Q: The target is a heme-binding protein with this sequence: MKYSDRLNLADARRVARAAEEEALRHGWPMVIAVVDSGAHLVLQQRLDGAQLGSHDVARQKAETAVRFRRPTRVFEEAVTQGGLHLRLLGMTNLVPLDGGIPLIRDGAVVGAIGVSGMRSDQDAQVAQAGADALPATESPTGL

The starting binder is an antibody Fv: VH: QVQLVQSGAEVKKPGASVKVSCKAFGYTFTYNWMHWVRQAPGQGLEWVGWIYPYEGDTNYAQKFQGRVTMTRDTSISTAYMELSRLRSDDTAVYYCAREAYGPRRLDIWGQGTMVTVSS VL: DIQMTQSPSSVSASVGDRVTIACRASESVYDVLNWYQQRPGKAPQLLIYAADNLESGVPSRFSGSGSGTDFTLTINSLQPEDFATYYCQQQLSYPLTFGGGTKLEIK

Modelled complex:
């Protein structure tokens, strides 16, 4: 799968808003991060009550998802299987926790969303709600 | 609409192999885990394993380790399950099922493929 | 492995009745418990996920409850189409495991 640099702030806001709505529907205090295809932060939100440690974790989940072009769940499942997969715990550029999901448009990775604050499957649920809201075409700029 | 369409029924002899296909429609095939679940006649549901179609990562139930191979072709949005060294107790309907993101659940199921293993 | 035990294995009931099906996990699955309906000759269909959430398109007469190890599916005011087999399933850890099923038959 290719990378594309066609993710702007308006796209990131739509993704983050949908994720926030899903988290609020369940009363889950979370941090939501959106990065572009270069793994640079575009937008980060901390919902009230979210633990401060989730700031870094949410961003790192998004960075992991975009850098490896796959949901961070892949790494969580690998670590759970044990054995040689445990080497992943020593990698400083990877968070092996579900809740990071690539943002894909036209078959290309344009960025990723990362969510942290609850169990990793709940984090992924919120992340998926955000990813599902990515517009089919790049949003007009707000400028 | 989202749906999974499986290949037709198979009749095999003991010792043979079978390869069942599952074609996905209406969603991004590479984004969701795909599970395989079987049901022997008159019996309950038994998990066989999953494949993550993007990278082809798999996890198989221990019972099937060494006999099952799950693959995919992302260009045609199709998952495959191959079961080798068939025995009569492998006779079952084999389902593919999509895992929804969010709360983990099998939200879309294929229609099932009957595999009959008889002498 | 997490073992899922359903009870009863079958139940006979009339249209309009209320039916309750129990599911017990051998260890805590938190709320990561799903319910499926399987009509004769058909694939399973998702009814309830995460213990108590109705899948889209599922009638409100279905409800789920419970957490940890003990879960319940309730069907209020049975309809003719509800006569089927019901399975609980945990999706917390692999292997995924299903209950043995509860066959709901018309009385």
């Amino acid at each position: 799968m290719k990378y594309s640099d066609r993710l702007n702030l308006a796209d990131a806001r739509r993704v983050a808003r949908a994720a926030e709505e899903e988290a609020l529907r369940h009363g889950w205090p979370m941090v939501i991060a959106v990065v572009d295809s270069g793994a640079h932060l575009v937008l980060q939100q901390r919902l009230d009550g979210a633990q401060l440690g989730s700031h870094d974790v949410a961003r790192q989940k998004a960075e992991t998802a975009v850098r490896f072009r796959r949901p961070t769940r892949v790494f969580e499942e690998a670590v759970t299987q044990g054995g040689l997969h445990l080497r992943l715990l020593g990698m400083t550029n990877l968070v092996p926790l579900d809740g990071g999901i690539p943002l894909i448009r036209d078959g290309a990775v344009v960025g990723a969303i990362g969510v942290s604050g609850m169990r990793s499957d709940q984090d992924a649920q919120v992340a998926q709600a955000g990813a599902d809201a990515l517009p089919a075409t790049e949003s007009p700029t707000g400028l | 609409q989202v749906q999974l369409v499986q290949s037709g029924a198979e009749v095999k002899k003991p010792g043979a192999s079978v390869k069942v296909s599952c074609k996905a429609f209406g969603y991004t095939f590479t984004y969701n885990w795909m599970h395989w679940v079987r049901q022997a006649p008159g019996q309950g549901l038994e998990w066989v394993g999953w494949i993550y179609p993007y990278e082809g990562d798999t996890n198989y139930a221990q019972k099937f380790q060494g006999r099952v191979t799950m693959t995919r072709d992302t260009s045609i949005s199709t998952a495959y399950m191959e079961l080798s060294r068939l025995r009569s107790d492998d006779t079952a309907v084999y389902y593919c099922a999509r895992e929804a993101y969010g709360p983990r659940r099998l939200d879309i199921w294929g229609q099932g493929t009957m595999v009959t293993v008889s002498s | 492995d997490i073992q899922m035990t359903q009870s009863p294995s079958s139940v006979s009931a009339s249209v309009g009745d209320r039916v309750t099906i129990a599911c017990r996990a051998s260890e805590s699955v938190y709320d990561v418990l799903n319910w499926y309906q399987q009509r004769p000759g058909k694939a399973p269909q998702l009814l309830i996920y995460a213990a108590d959430n109705l899948e889209s398109g599922v009638p409100s007469r279905f409800s789920g409850s419970g957490s940890g190890t003990d879960f319940t599916l309730t069907i209020n005011s049975l309809q003719p189409e509800d006569f089927a087999t019901y399975y609980c399933q945990q999706q917390l850890s692999y292997p995924l495991t299903f209950g043995g099923g509860t066959k709901l038959e018309i009385k």

Where do they meet?

A: With each chain numbered sequentially, heavy-chain W33, W50 and Y52 cover a target patch formed by P71, R73, V74 and E77. Heavy-chain E99 pairs with target R73, heavy-chain R104 pairs with nearby acidic residues, and light-chain Y94 hydrogen-bonds to target R73 and E77. All structures and effects here come from prediction rather than measurement.

Q: With that as the template, what does heavy-chain Y52W do?

A: The modelled interface deteriorates. The tyrosine rests against target P71 and V74, whereas the tryptophan variant cannot be placed reliably. The larger ring may be hard to accommodate in this CDR-H2 loop.

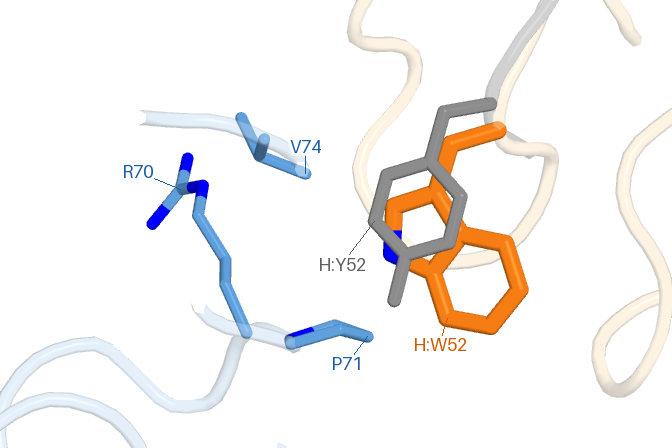
Heavy-chain Y52W, with the old side chain gray, the new one orange, and target R70, P71 and V74 blue. Only one of the repeated predictions is pictured each time, with dashes for its possible hydrogen bonds; the description keeps to bonds found in a majority of the models.

Q: What about heavy-chain Y31D with Y54K?

A: Computed binding goes down. In the template, Y31 lies against target I104, while Y54 touches target M1, R69 and R70 and hydrogen-bonds to the R69 backbone. With charges replacing both rings, no dependable arrangement emerges, and neither substitution can be singled out.

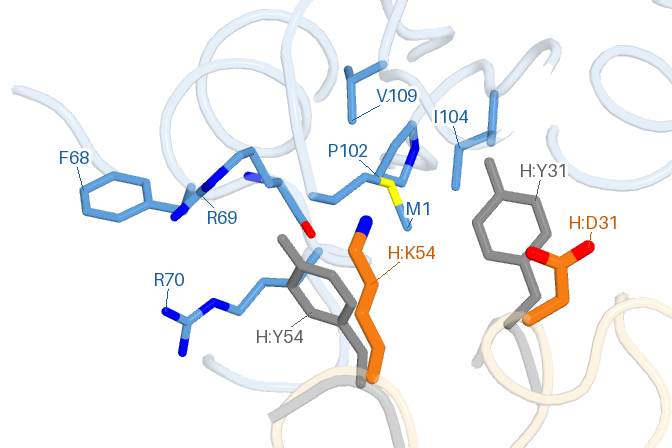
Heavy-chain Y31D and Y54K overlaid on the template's pose, near target M1, R69, R70 and I104.

Q: And heavy-chain Y52L?

A: The modelled interface improves, and this variant becomes the template. Leucine keeps the contact with target P71 but gives up V74. Heavy-chain Y54 now also reaches P71, while heavy-chain E55 loses its salt bridge to target R70. The gain may reflect how the loop settles around the proline.

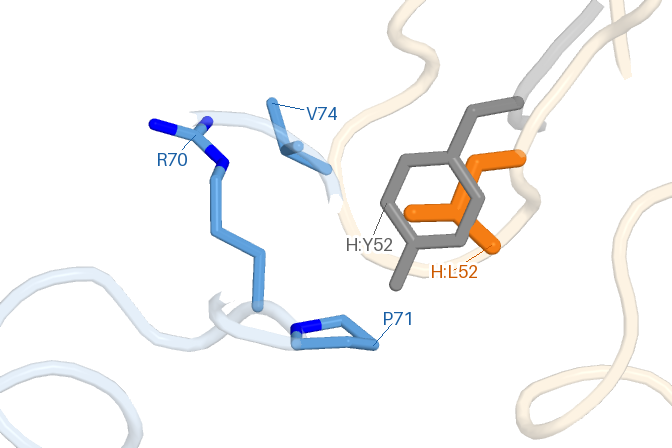
Heavy-chain Y52L beside target R70, P71 and V74.

Q: How does heavy-chain Y31L fare?

A: It is expected to hurt badly. In this template, the CDR-H1 tyrosine sits against target I101 and I104 and hydrogen-bonds to the I104 backbone. The variant has no trustworthy placement, suggesting that leucine's hydrophobicity cannot replace the ring and its hydroxyl.

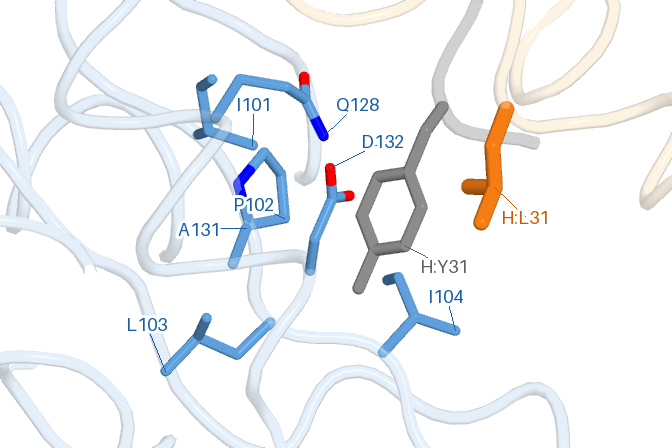
Heavy-chain Y31L near target I101 and I104.

Q: What happens with heavy-chain Y101R, in CDR-H3?

A: Computed binding goes up. Like tyrosine, arginine lies along target Q128, but it adds a salt bridge to target D132. That pairing plausibly outweighs the costs: heavy-chain E55 loses a salt bridge to target R69, and light-chain D31 approaches the like-charged target D121. The template takes on R101.

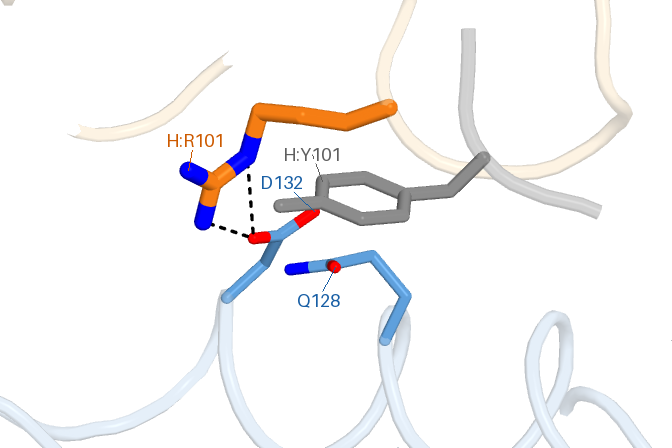
Heavy-chain Y101R with target Q128 and D132.

Q: What does heavy-chain D57E change?

A: The modelled interface deteriorates. Either acid touches target R70 and V74 and forms a salt bridge with R70, and heavy-chain E55 even regains its pairing with target R69. The contacts do not explain the decline.

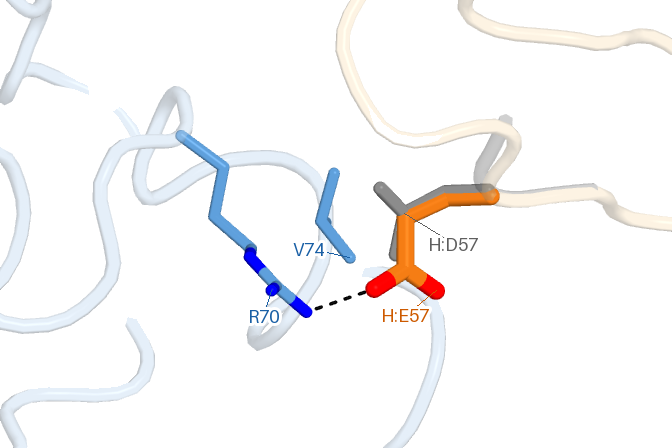
Heavy-chain D57E beside target R70 and V74.

Q: And heavy-chain G102R?

A: Computed binding is about unchanged, so the template keeps glycine. Where glycine only grazes target Q125 and Q128, arginine lies against both, reaches A129 and pairs with D132. However, heavy-chain P103 loses contact with target Q125, and heavy-chain R104 with target D121, so gains and losses may cancel.

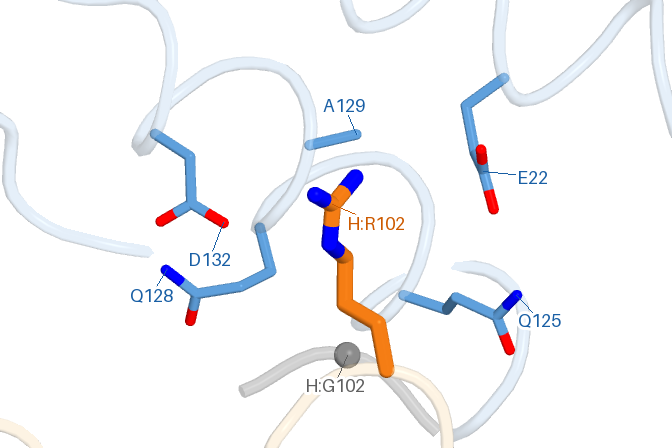
Heavy-chain G102R near target Q125, Q128, A129 and D132.

Q: What is the effect of heavy-chain E99D?

A: Computed binding goes down sharply. Glutamate forms a salt bridge with target R73, and the aspartate variant finds no reliable orientation. Since the charge is the same, glutamate's extra methylene probably gives the pair a better geometry.

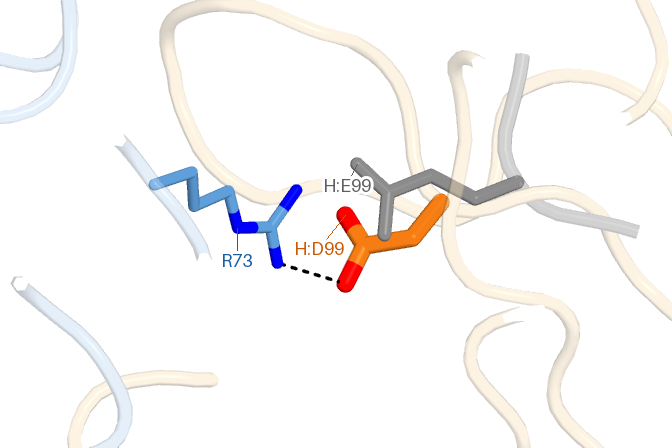
Heavy-chain E99D with target R73.

Q: How about heavy-chain D57L?

A: This is expected to help, and it joins the template. Aspartate pairs with target R70, whereas leucine lightly brushes target V74, E77, A78, Q81 and H85. Heavy-chain E55 takes over the R70 salt bridge, and the backbone of heavy-chain T58 hydrogen-bonds to target Q81. Some contacts with target P71 and a hydrogen bond to E77 are lost, so the benefit may come from reseating the loop along the helix.

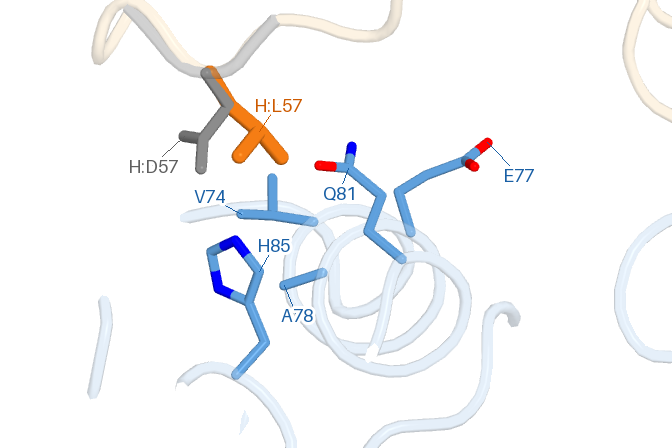
Heavy-chain D57L near target V74, A78 and Q81, with the old binder overlaid on the new pose.

Q: What do heavy-chain W50R and T58M do together?

A: The modelled interface deteriorates severely, leaving no credible placement. In the template, W50 lies against target E77 and T58 meets target Q81 through its backbone. Losing the broad ring could be costly even though arginine complements E77's charge, but the substitutions' effects cannot be separated.

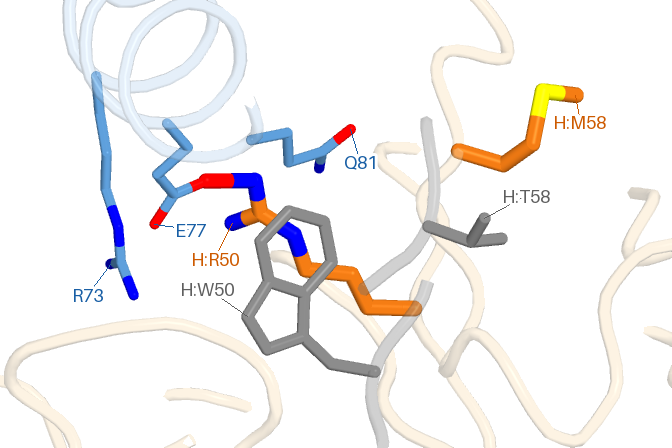
Heavy-chain W50R and T58M near target R73, E77 and Q81.

Q: And heavy-chain Y54D with R104P?

A: The pair is expected to hurt greatly. Y54 hydrogen-bonds to the target R69 backbone, while R104 lies against target R73 and pairs with D98. The variant's position is uncertain. Proline removes a charge and may distort CDR-H3, though the aspartate could also contribute.

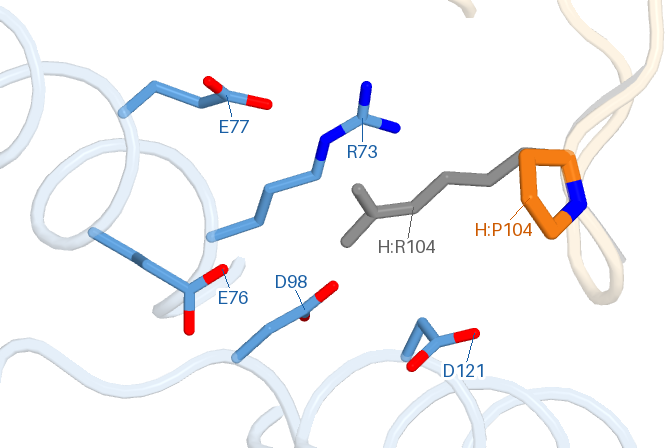
Heavy-chain R104P overlaid on the template's pose, near target R73, E76 and D98.

Q: What comes of heavy-chain E55F?

A: Computed binding goes down. Phenylalanine trades the salt bridge with target R70 for contact with target M1, R69, R70, P71 and P102. The binder shifts, breaking the hydrogen bonds from heavy-chain T58 to target Q81 and from light-chain Y94 to target E77. The added packing apparently fails to repay these polar losses.

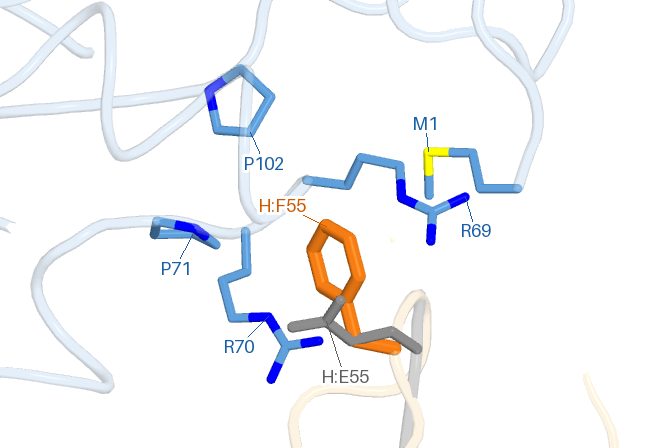
Heavy-chain E55F near target M1, R69, R70 and P71, with the old binder overlaid on the new pose.

Q: What about heavy-chain L57V?

A: The modelled interface deteriorates markedly. Leucine skims the target from V74 to H85, while valine touches only V74. The shorter, beta-branched side chain probably cannot span this helical surface, suggesting that even light contacts can matter.

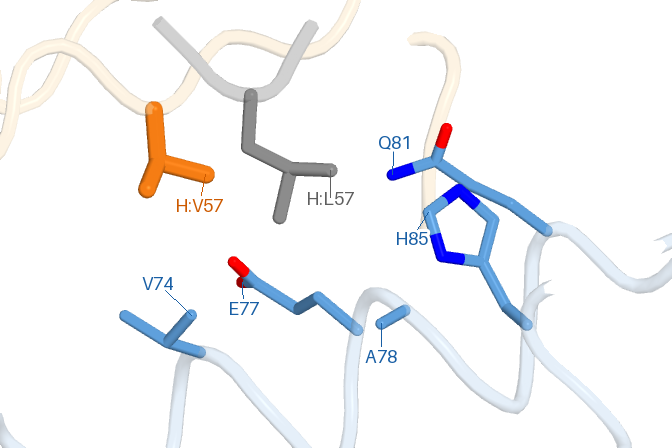
Heavy-chain L57V beside target V74, A78, Q81 and H85.

Q: And heavy-chain L57V combined with E99Y?

A: Computed binding goes down steeply, and no convincing complex forms. Valine alone is already costly, so tyrosine's share is unclear, although it removes the charge that pairs with target R73.

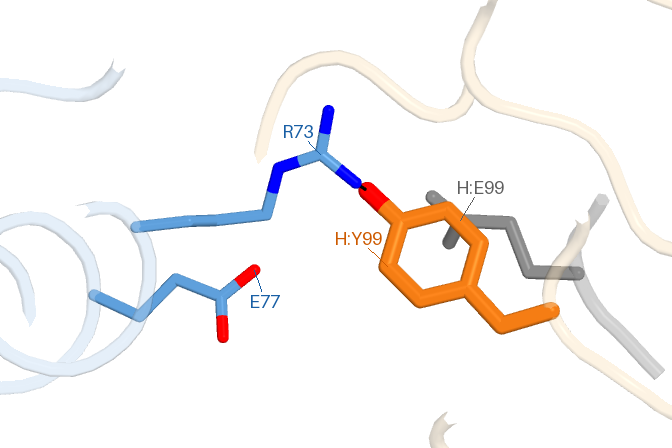
Heavy-chain E99Y near target R73 and E77.

Q: How does heavy-chain E99D fare alongside light-chain Y94P?

A: Together they are expected to hurt substantially. Aspartate does keep the salt bridge with target R73 here. Proline still touches target E77 but lacks tyrosine's hydrogen bond to it, and heavy-chain T58 loses its bond to target Q81. Because E99D alone is damaging in an earlier template, the decline cannot be pinned on proline.

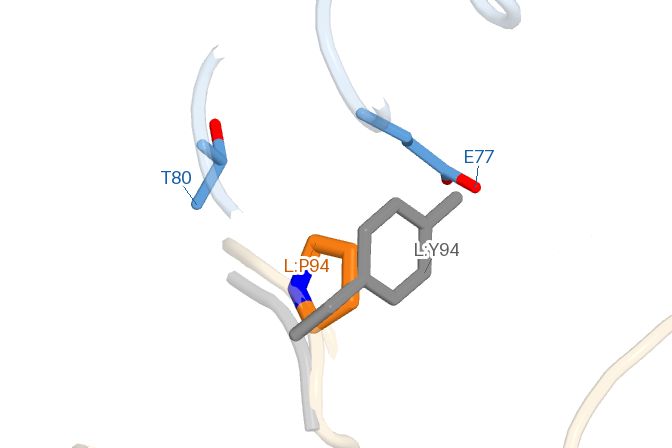
Light-chain Y94P near target E77 and T80, with the old binder overlaid on the new pose.

Q: What happens with heavy-chain L52W and Y54N?

A: The modelled interface improves, and both enter the template. Leucine only just reaches target V74, whereas tryptophan rests on both P71 and V74. Asparagine gives up tyrosine's hydrogen bond to the target R69 backbone and makes no lasting contact. Tryptophan at 52 is unfavorable in the starting design, so context seems decisive. The smaller neighbor or the loop's seating with L57 may make room, but neither new substitution is isolated in this template.

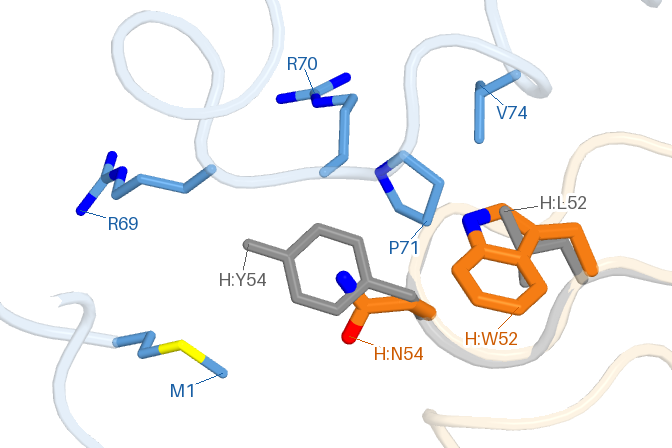
Heavy-chain L52W and Y54N near target R69, P71 and V74.

Q: And heavy-chain N59R?

A: Computed binding stays roughly level, and the template keeps asparagine. Arginine turns a glancing contact with target Q81 into a fuller one and hydrogen-bonds to target T80. Why this brings no benefit is unclear from the contacts.

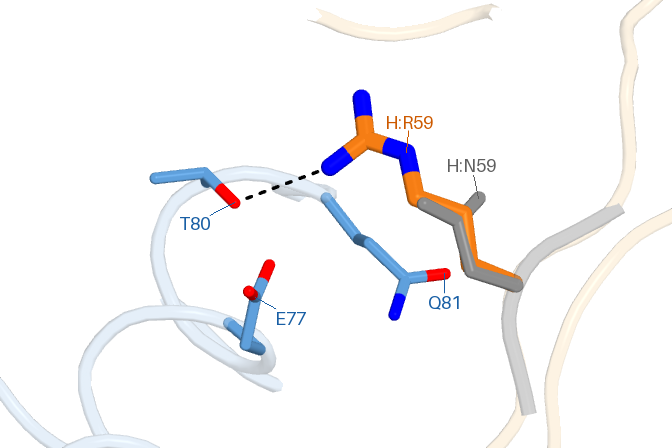
Heavy-chain N59R beside target E77, T80 and Q81.

Q: Which design is best overall?

A: The one carrying heavy-chain Y52W, Y54N, D57L and Y101R relative to the start, with the light chain unchanged. Its computed binding is far better than the starting design's, and its interface is predicted with confidence.

Its sequence is: VH: QVQLVQSGAEVKKPGASVKVSCKAFGYTFTYNWMHWVRQAPGQGLEWVGWIWPNEGLTNYAQKFQGRVTMTRDTSISTAYMELSRLRSDDTAVYYCAREARGPRRLDIWGQGTMVTVSS VL: DIQMTQSPSSVSASVGDRVTIACRASESVYDVLNWYQQRPGKAPQLLIYAADNLESGVPSRFSGSGSGTDFTLTINSLQPEDFATYYCQQQLSYPLTFGGGTKLEIK

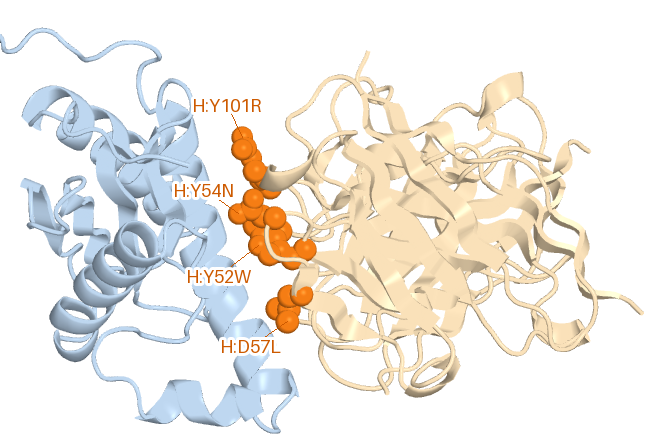
The whole complex, with the target pale blue, the binder pale orange, and side chains that differ from the start as orange spheres.

Q: What does this target want from a binder?

A: The predictions favor aromatic cover over target P71, R73, V74 and E77, supplied by heavy-chain W33, W50 and, given suitable neighbors, W52. Light-chain Y94 adds a hydrogen bond to target E77, and heavy-chain Y31 sets a ring against target I104.

Around that core, they favor matched charges: heavy-chain E99, E55, R101 and R104 facing target R73, R70, D132 and D98, respectively. At heavy-chain 57, leucine does best of the residues tried, reaching target A78 while the adjacent T58 backbone bonds to target Q81.

They argue against shortening heavy-chain E99 or L57, replacing heavy-chain Y31 with leucine, or trading the heavy-chain E55 salt bridge for bulk. Replacing heavy-chain W50, heavy-chain R104 or light-chain Y94 also looks risky, though that evidence comes only from paired substitutions. Arginine at heavy-chain 59 or 102 adds contacts without a predicted gain.